Q: A tryptophan lies on a strand of this site, with a tyrosine and two aspartates in the loop just beyond it. What protein is this, and what binder faces it?

A: The target is ADP-ribose pyrophosphatase from Bacillota, or possibly one domain of it, and the binder is a nanobody. Nothing here is measured: every structure and every effect on binding is a model's prediction.

Q: Here is the target: MDREQLSLCFLKKGNTFLLINRNFPPFMGQWNAVGGHKLSSETIEECAIREIYEETNISVQKVELIATFTWNYDDGLGFIFISDLDEKIQTSEFPKQTKEGILDFKSIEWIEHPKNTGIIDDIKLFLIDIYQKKIKNVHYHLTYDRNRLIKAEIKDGLCIK

And the starting nanobody: QVQLAESGGGLVQPGGSLRLSCSASGGLYGLGRVGWYRQAPGKQRELVASIRLFPFAKTNYADSVKGRFTISRDNVEKRVYLEMNNLKPEDTAVYYCNAKRLSTHYWGQGTQVTVSS

Structure prediction before any mutation:
């Protein structure tokens, strides 16, 4: 009944995305999306907006739900959001160190590079799909062996509950 | 099946500290979440703290313990800890380790924490 929900938030400015390199495992030392766990007192959209502020100190007014995902270790449900950042946010002010990790803007060219091992496999997959292939309203099922993504299955339609 | 064993409970004065430990049979691999619940006499079992282990690490705390309790795991992925500081009489309860694999919850037998002068 009470399926755990989490948000994964892509913060876009032009052809760049604000990513975080977290100080803690799993995926410590790799670039990941901003995001977090939904509280019982909020919607998943409110969770996304709150986690963005908590991790980046950036306030956004709205987020767009693009996709959902599940994975083989847990019965939780992930929600993938995108938000366009305000023009006043300057990429030249990054990278920034925070207590959660290092924030930086990464270009789609850097993200999609075939030799790039610094970005988490599923984040790379999602951003290529969303930005380059314009995929939306899909559900991903991710199969991991430890921290290595070994399969991603994609279906049309969101899994909302 | 996952078997959980708690240790570290006891009697402590207000303002004191305790560290609870939980070991999981076979280690933490394959578990999505591990956490601590507590149950005081006459009350419902309540979440104290949890840590999602995969795919994204995230801690969650009950409001009543934020800033005083810390959940963590060891470097070899065998144990989860709850460090409890600035303990209060209302923290008196049986503390249970909980692990989640897919939709299944596993529980330890519990360890008593008593905060009394």
């Amino acid at each position: 009944m009470d399926r755990e929900q989490l948000s994964l938030c892509f913060l876009k400015k032009g052809n760049t995305f604000l990513l975080i390199n977290r100080n803690f495992p799993p995926f410590m030392g790799q670039w990941n999306a901003v995001g977090g766990h939904k509280l019982s007192s909020e919607t998943i959209e409110e969770c996304a907006i709150r986690e963005i502020y908590e991790e980046t100190n950036i306030s956004v007014q709205k987020v767009e739900l693009i996709a959902t995902f599940t994975w083989n270790y847990d019965d939780g449900l992930g929600f993938i959001f995108i938000s366009d950042l305000d023009e006043k946010i300057q990429t030249s002010e990054f990278p920034k160190q925070t207590k959660e990790g290092i924030l930086d803007f990464k270009s789609i060219e850097w993200i999609e590079h075939p030799k790039n091992t610094g970005i988490i496999d599923d984040i790379k997959l999602f951003l290529i799909d969303i930005y380059q292939k314009k995929i939306k309203n899909v559900h991903y099922h991710l199969t991991y062996d430890r921290n290595r993504l070994i399969k991603a299955e994609i279906k049309d339609g969101l899994c909302i509950k | 099946q996952v078997q959980l064993a708690e240790s570290g409970g006891g009697l402590v004065q207000p303002g004191g500290s305790l560290r609870l430990s939980c070991s999981a049979s076979g280690g933490l691999y394959g578990l999505g979440r591990v956490g601590w619940y507590r149950q005081a006499p006459g009350k419902q079992r309540e979440l104290v703290a949890s840590i999602r282990l995969f795919p994204f690490a995230k801690t969650n705390y009950a409001d009543s313990v934020k800033g005083r309790f810390t959940i963590s795991r060891d470097n070899v992925e065998k144990r989860v800890y709850l460090e409890m500081n600035n303990l209060k009489p209302e923290d008196t309860a049986v503390y249970y380790c909980n692990a989640k694999r897919l939709s299944t919850h596993y529980w330890g037998q519990g360890t008593q924490v008593t905060v009394s002068s």

Numbering runs sequentially along each chain, not by an antibody scheme. Each candidate makes substitutions in the parent, the top-ranked nanobody at that point, and is compared with it. How does G32E+F54Y+L102N do, with a substitution in each CDR?

A: It ranks worse. It adds polarity to all three loops, but neither it nor the parent settles into a reliable pose, so no contact explains the drop.

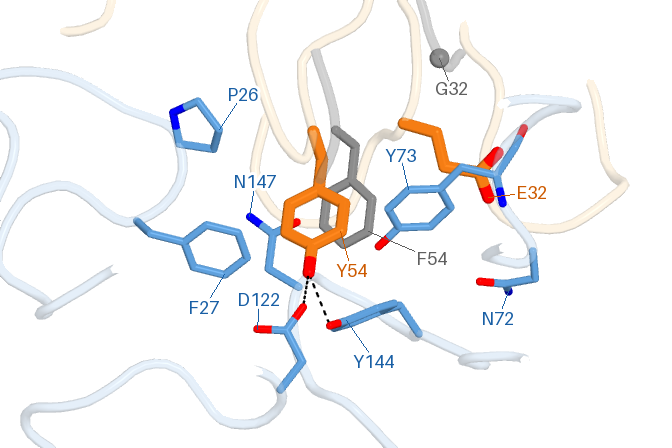
G32E and F54Y near target F27, Y73 and Y144, with old side chains gray, new ones orange and target residues blue. The close-ups each come from a single predicted structure, whose polar contacts are dashed; some don't hold up in repeat predictions, and the text doesn't count them.

Q: What about A57E in CDR2 plus L102R in CDR3?

A: Predicted affinity is about level. The added charges leave the placement uncertain, and the parent stays.

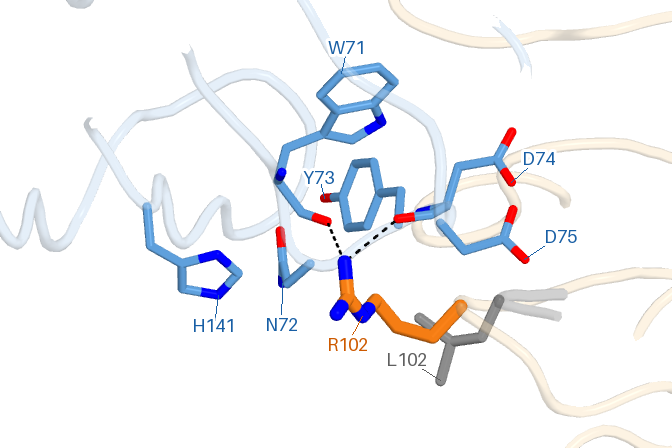
L102R near target W71, Y73, D74 and D75.

Q: And R52D+S103Y, in the same two loops?

A: The predicted effect is negative. It reverses a charge and adds a ring, but without a dependable pose neither can be blamed.

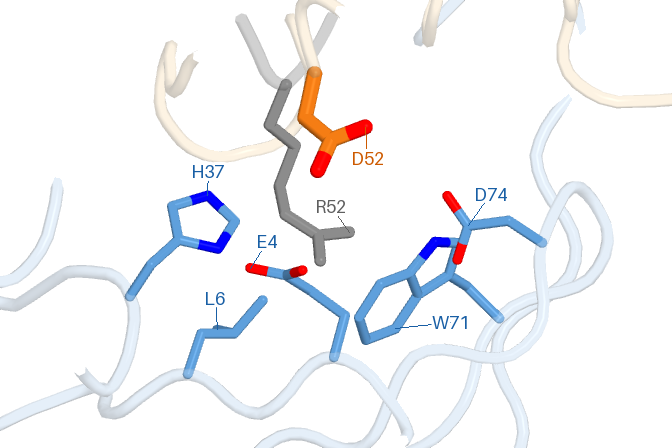
R52D near target E4, H37 and D74.

Q: F54W+F56N+K100R?

A: This ranks worse. One CDR2 ring grows, another gives way to an amide, and CDR3 keeps its charge. The binding mode remains unresolved.

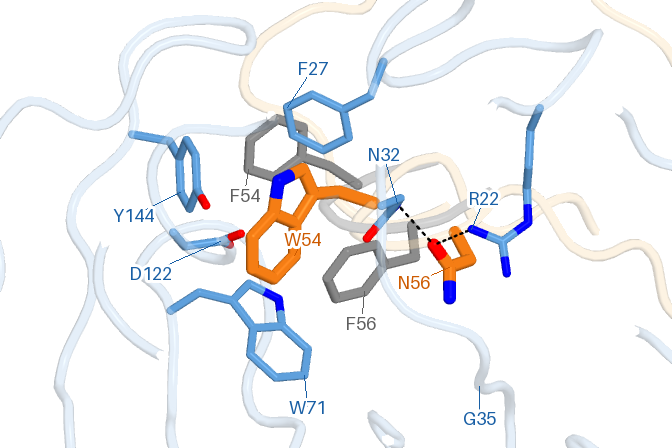
F54W and F56N near target R22, F27, W71 and Y144.

Q: R33S in CDR1, with P55D+F56Y in CDR2?

A: The modelled interaction gets weaker. CDR1 loses a positive charge and CDR2 becomes more polar, with no trustworthy geometry to interpret.

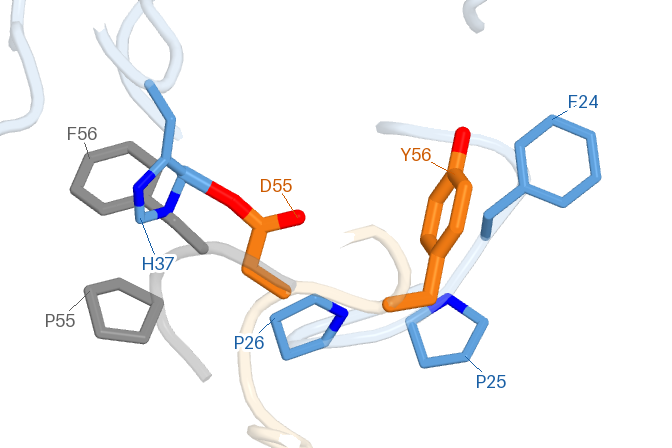
P55D and F56Y near target F24, P25, P26 and H37, with the old binder laid onto the new pose.

Q: What does R52Q do alone?

A: The ranking is essentially unchanged. Removing this charge leaves the pose undetermined, so the starting nanobody remains the parent.

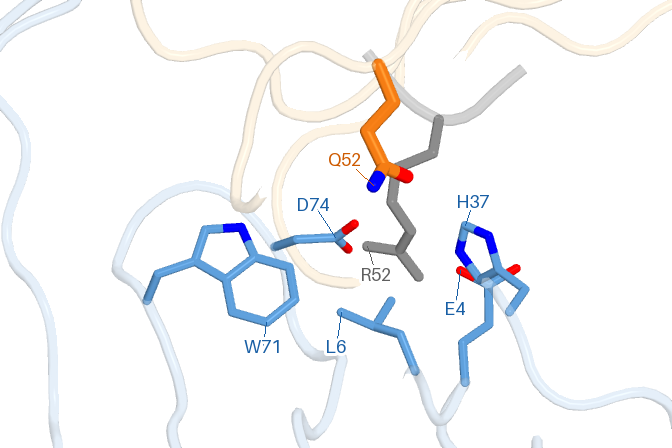
R52Q near target E4, H37 and D74.

Q: K58L, also in CDR2?

A: Predicted affinity rises, and this becomes the parent. A credible pose appears, with the leucine against target L6, G36 and H37. A nonpolar side chain plausibly suits that patch in this pose, though there are no earlier lysine contacts to compare.

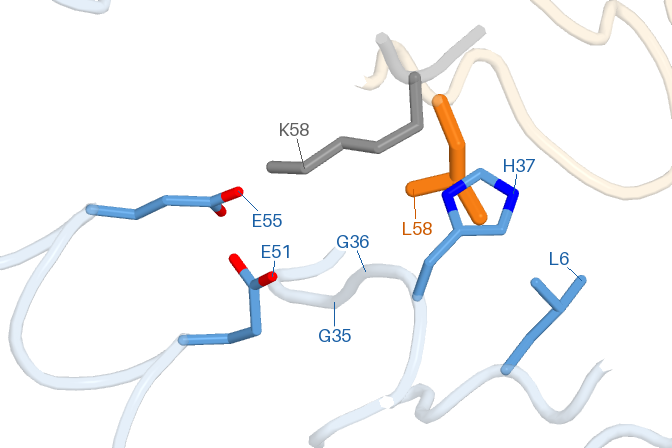
K58L near target L6, G36 and H37.

Q: L102M, in CDR3?

A: It is predicted to boost binding and is carried forward. The leucine touches target D74 and hydrogen-bonds backbone to backbone with Y73. Methionine keeps that bond and lies along Y73, D74 and D75, perhaps because an unbranched, flexible chain follows the loop better. Binder F56 also gains backbone hydrogen bonds to target N32 and D122.

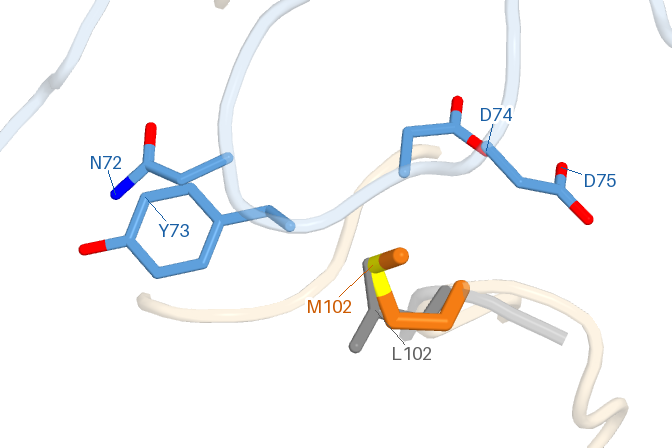
L102M beside target N72, Y73, D74 and D75.

Q: L31R, in CDR1?

A: The candidate ranks worse. Arginine rests against target Y73, which leucine only grazes, and binder P55 gains a backbone hydrogen bond to Y144. However, binder Y29 leaves target R146, and binder F56 loses L6 and its bond to N32. Those losses may outweigh the local gain.

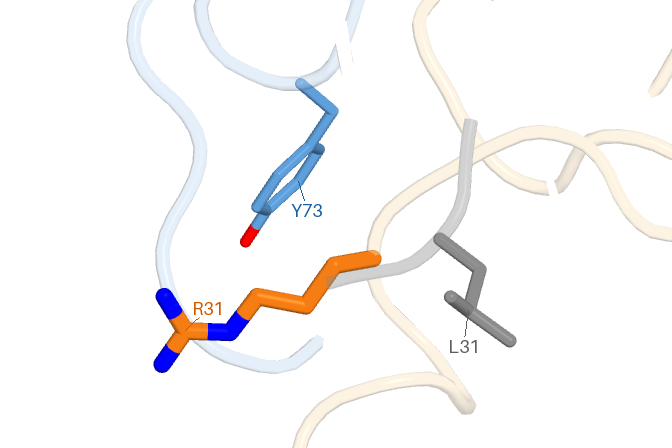
L31R beside target Y73.

Q: R52V+P55L+L58K, which puts the lysine back?

A: The modelled interaction gets stronger, giving a new parent with a shifted pose. Binder R52 forms salt bridges with target E4 and D74 and a hydrogen bond with H37; valine simply rests on H37. Yet both acids find other partners, E4 in binder K58 and D74 in binder R33. At position 55, leucine keeps proline's contacts with target L6 and F69, trades W71 for F27, and adds a backbone hydrogen bond to N32. Binder F54 now meets W71.

The preferred residue at 58 may therefore depend on its neighbours and the pose, but no single substitution can take the credit.

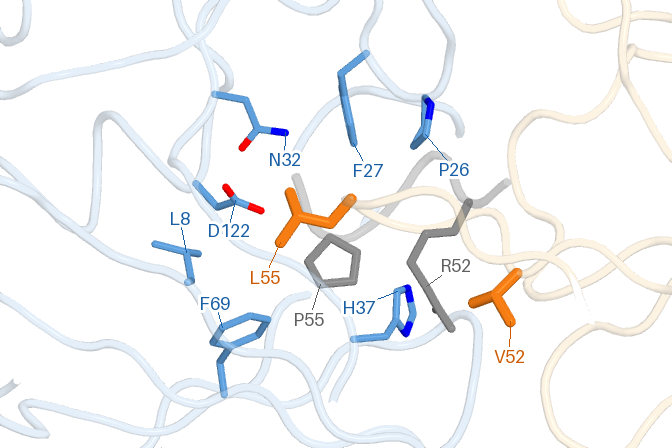
R52V and P55L near target F27, N32, H37 and F69.

Q: F54I, in CDR2?

A: Predicted affinity falls sharply. Phenylalanine sits among target F27, W71 and Y144. Isoleucine keeps W71 and reaches Y73 but loses the other rings, while binder L55 comes off target L6. This aromatic cluster seems to need a flat ring of suitable size, beyond mere hydrophobicity.

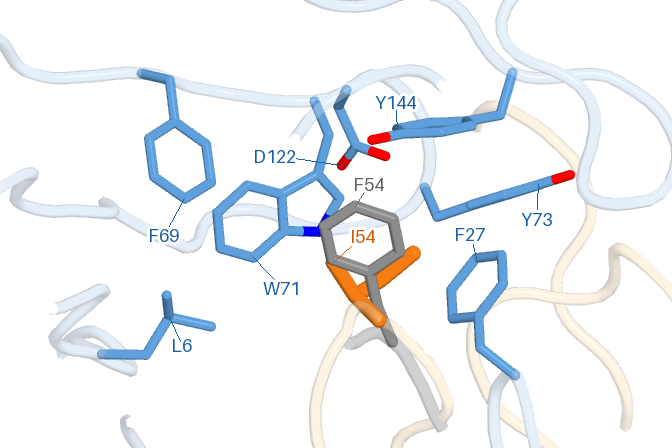
F54I among target F27, W71, Y73 and Y144.

Q: F56K+A57P, just along the loop?

A: The predicted effect is negative. Binder F56 contacts target L6, L8, R22, V34, G35 and G36. Lysine forms salt bridges with target E51, E55 and E100, but gives up most of that packing and brings its charge close to R22. Proline touches target F24, as alanine does. The salt bridges may not repay the lost packing and the repulsion, though proline could also contribute by constraining the loop.

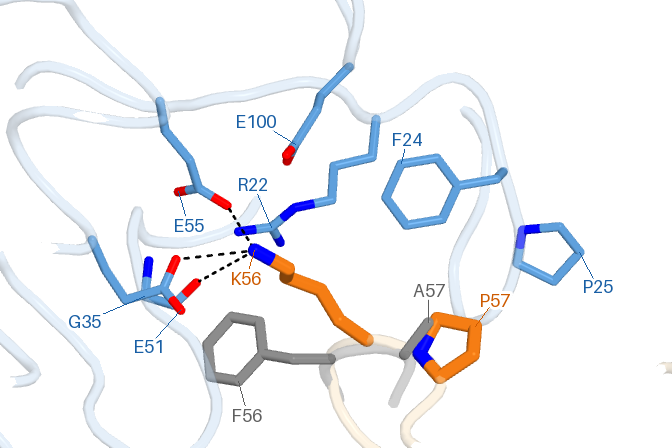
F56K and A57P near target R22, F24, E51, E55 and E100.

Q: Y29R+V34A, both in CDR1?

A: It ranks far better and takes over as parent. Arginine lies against target R146 and N147, just as tyrosine does, and binder position 34 has no stable target contact either way. Elsewhere, binder R33 presses against target D74, F54 gains Y73, and L55 gains W71 while losing F69 and its bond to N32. The loops may be seated better, but the contacts neither explain so large a gain nor separate the substitutions.

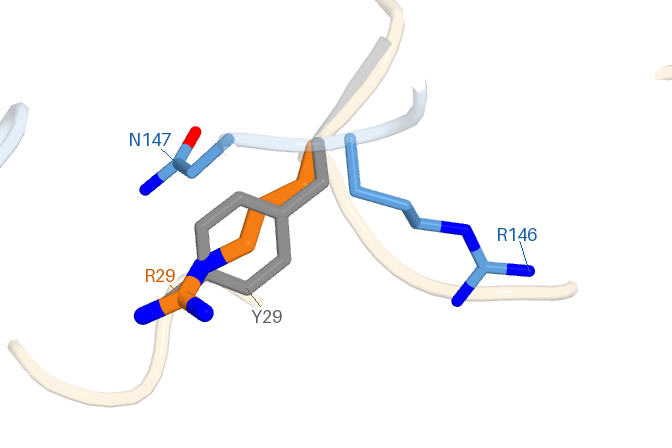
Y29R beside target R146 and N147.

Q: L55G, in CDR2?

A: This is predicted to diminish binding greatly. Leucine contacts target L6 and W71, whereas glycine only brushes P26 and F27. Binder M102 also loses target D75. Removing the side chain probably leaves a hydrophobic gap and may loosen the loop.

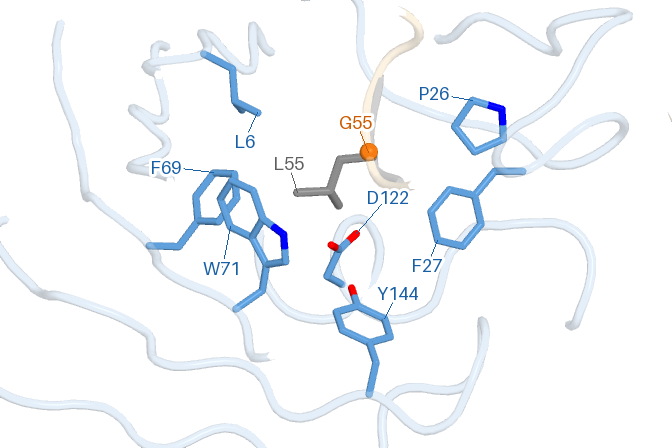
L55G near target L6, P26, F27 and W71.

Q: L31V+F56Y?

A: The modelled interaction gets much weaker. Valine loses leucine's faint contact with target Y73. Tyrosine keeps L6 but leaves R22, G35 and G36 for E4, H37 and W71, dropping the backbone hydrogen bond that phenylalanine makes with H37. Binder R33 also loses its salt bridge with target E4. The hydroxyl may not fit where the plain ring sits, though L31V could share the blame.

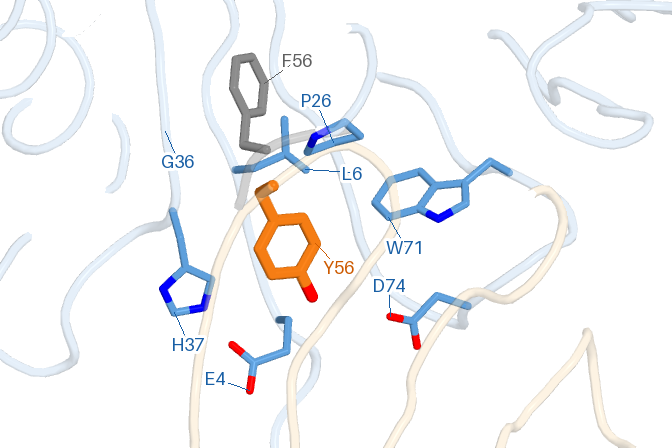
F56Y near target E4, L6, G36, H37 and W71.

Q: Which design comes out on top?

A: The one carrying Y29R+V34A+R52V+P55L+L102M, with lysine restored at 58. It ranks far better than the start, and its interface is predicted with confidence: QVQLAESGGGLVQPGGSLRLSCSASGGLRGLGRAGWYRQAPGKQRELVASIVLFLFAKTNYADSVKGRFTISRDNVEKRVYLEMNNLKPEDTAVYYCNAKRMSTHYWGQGTQVTVSS

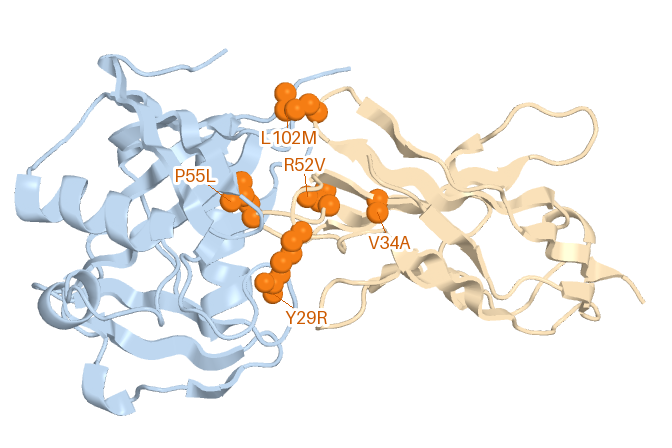
The final complex, target pale blue and binder pale orange, with side chains that differ from the start as orange spheres.

Q: What does this target want from a binder?

A: The predictions favor a hydrophobic CDR2 core. Binder F54 supplies a ring for target F27, W71, Y73 and Y144, and L55 supplies aliphatic bulk against L6 and W71. Binder F56 lays an unsubstituted ring against target L6, R22, G35 and G36, with its backbone bonded to H37.

Around that core, they favor positive side chains at binder 33 and 58 for the target's acids, with R33 reaching E4 and D74 and K58 reaching E4. Binder V52 rests on target H37, and flexible M102 follows the loop from N72 to D75. R29 and A34 are supported only as a pair.

They disfavor isoleucine at binder 54, glycine at 55 and arginine at 31. Polar or charged replacements at 56 also look unfavorable, although each comes with other substitutions. On this surface, new salt bridges appear to be a poor trade for the central packing.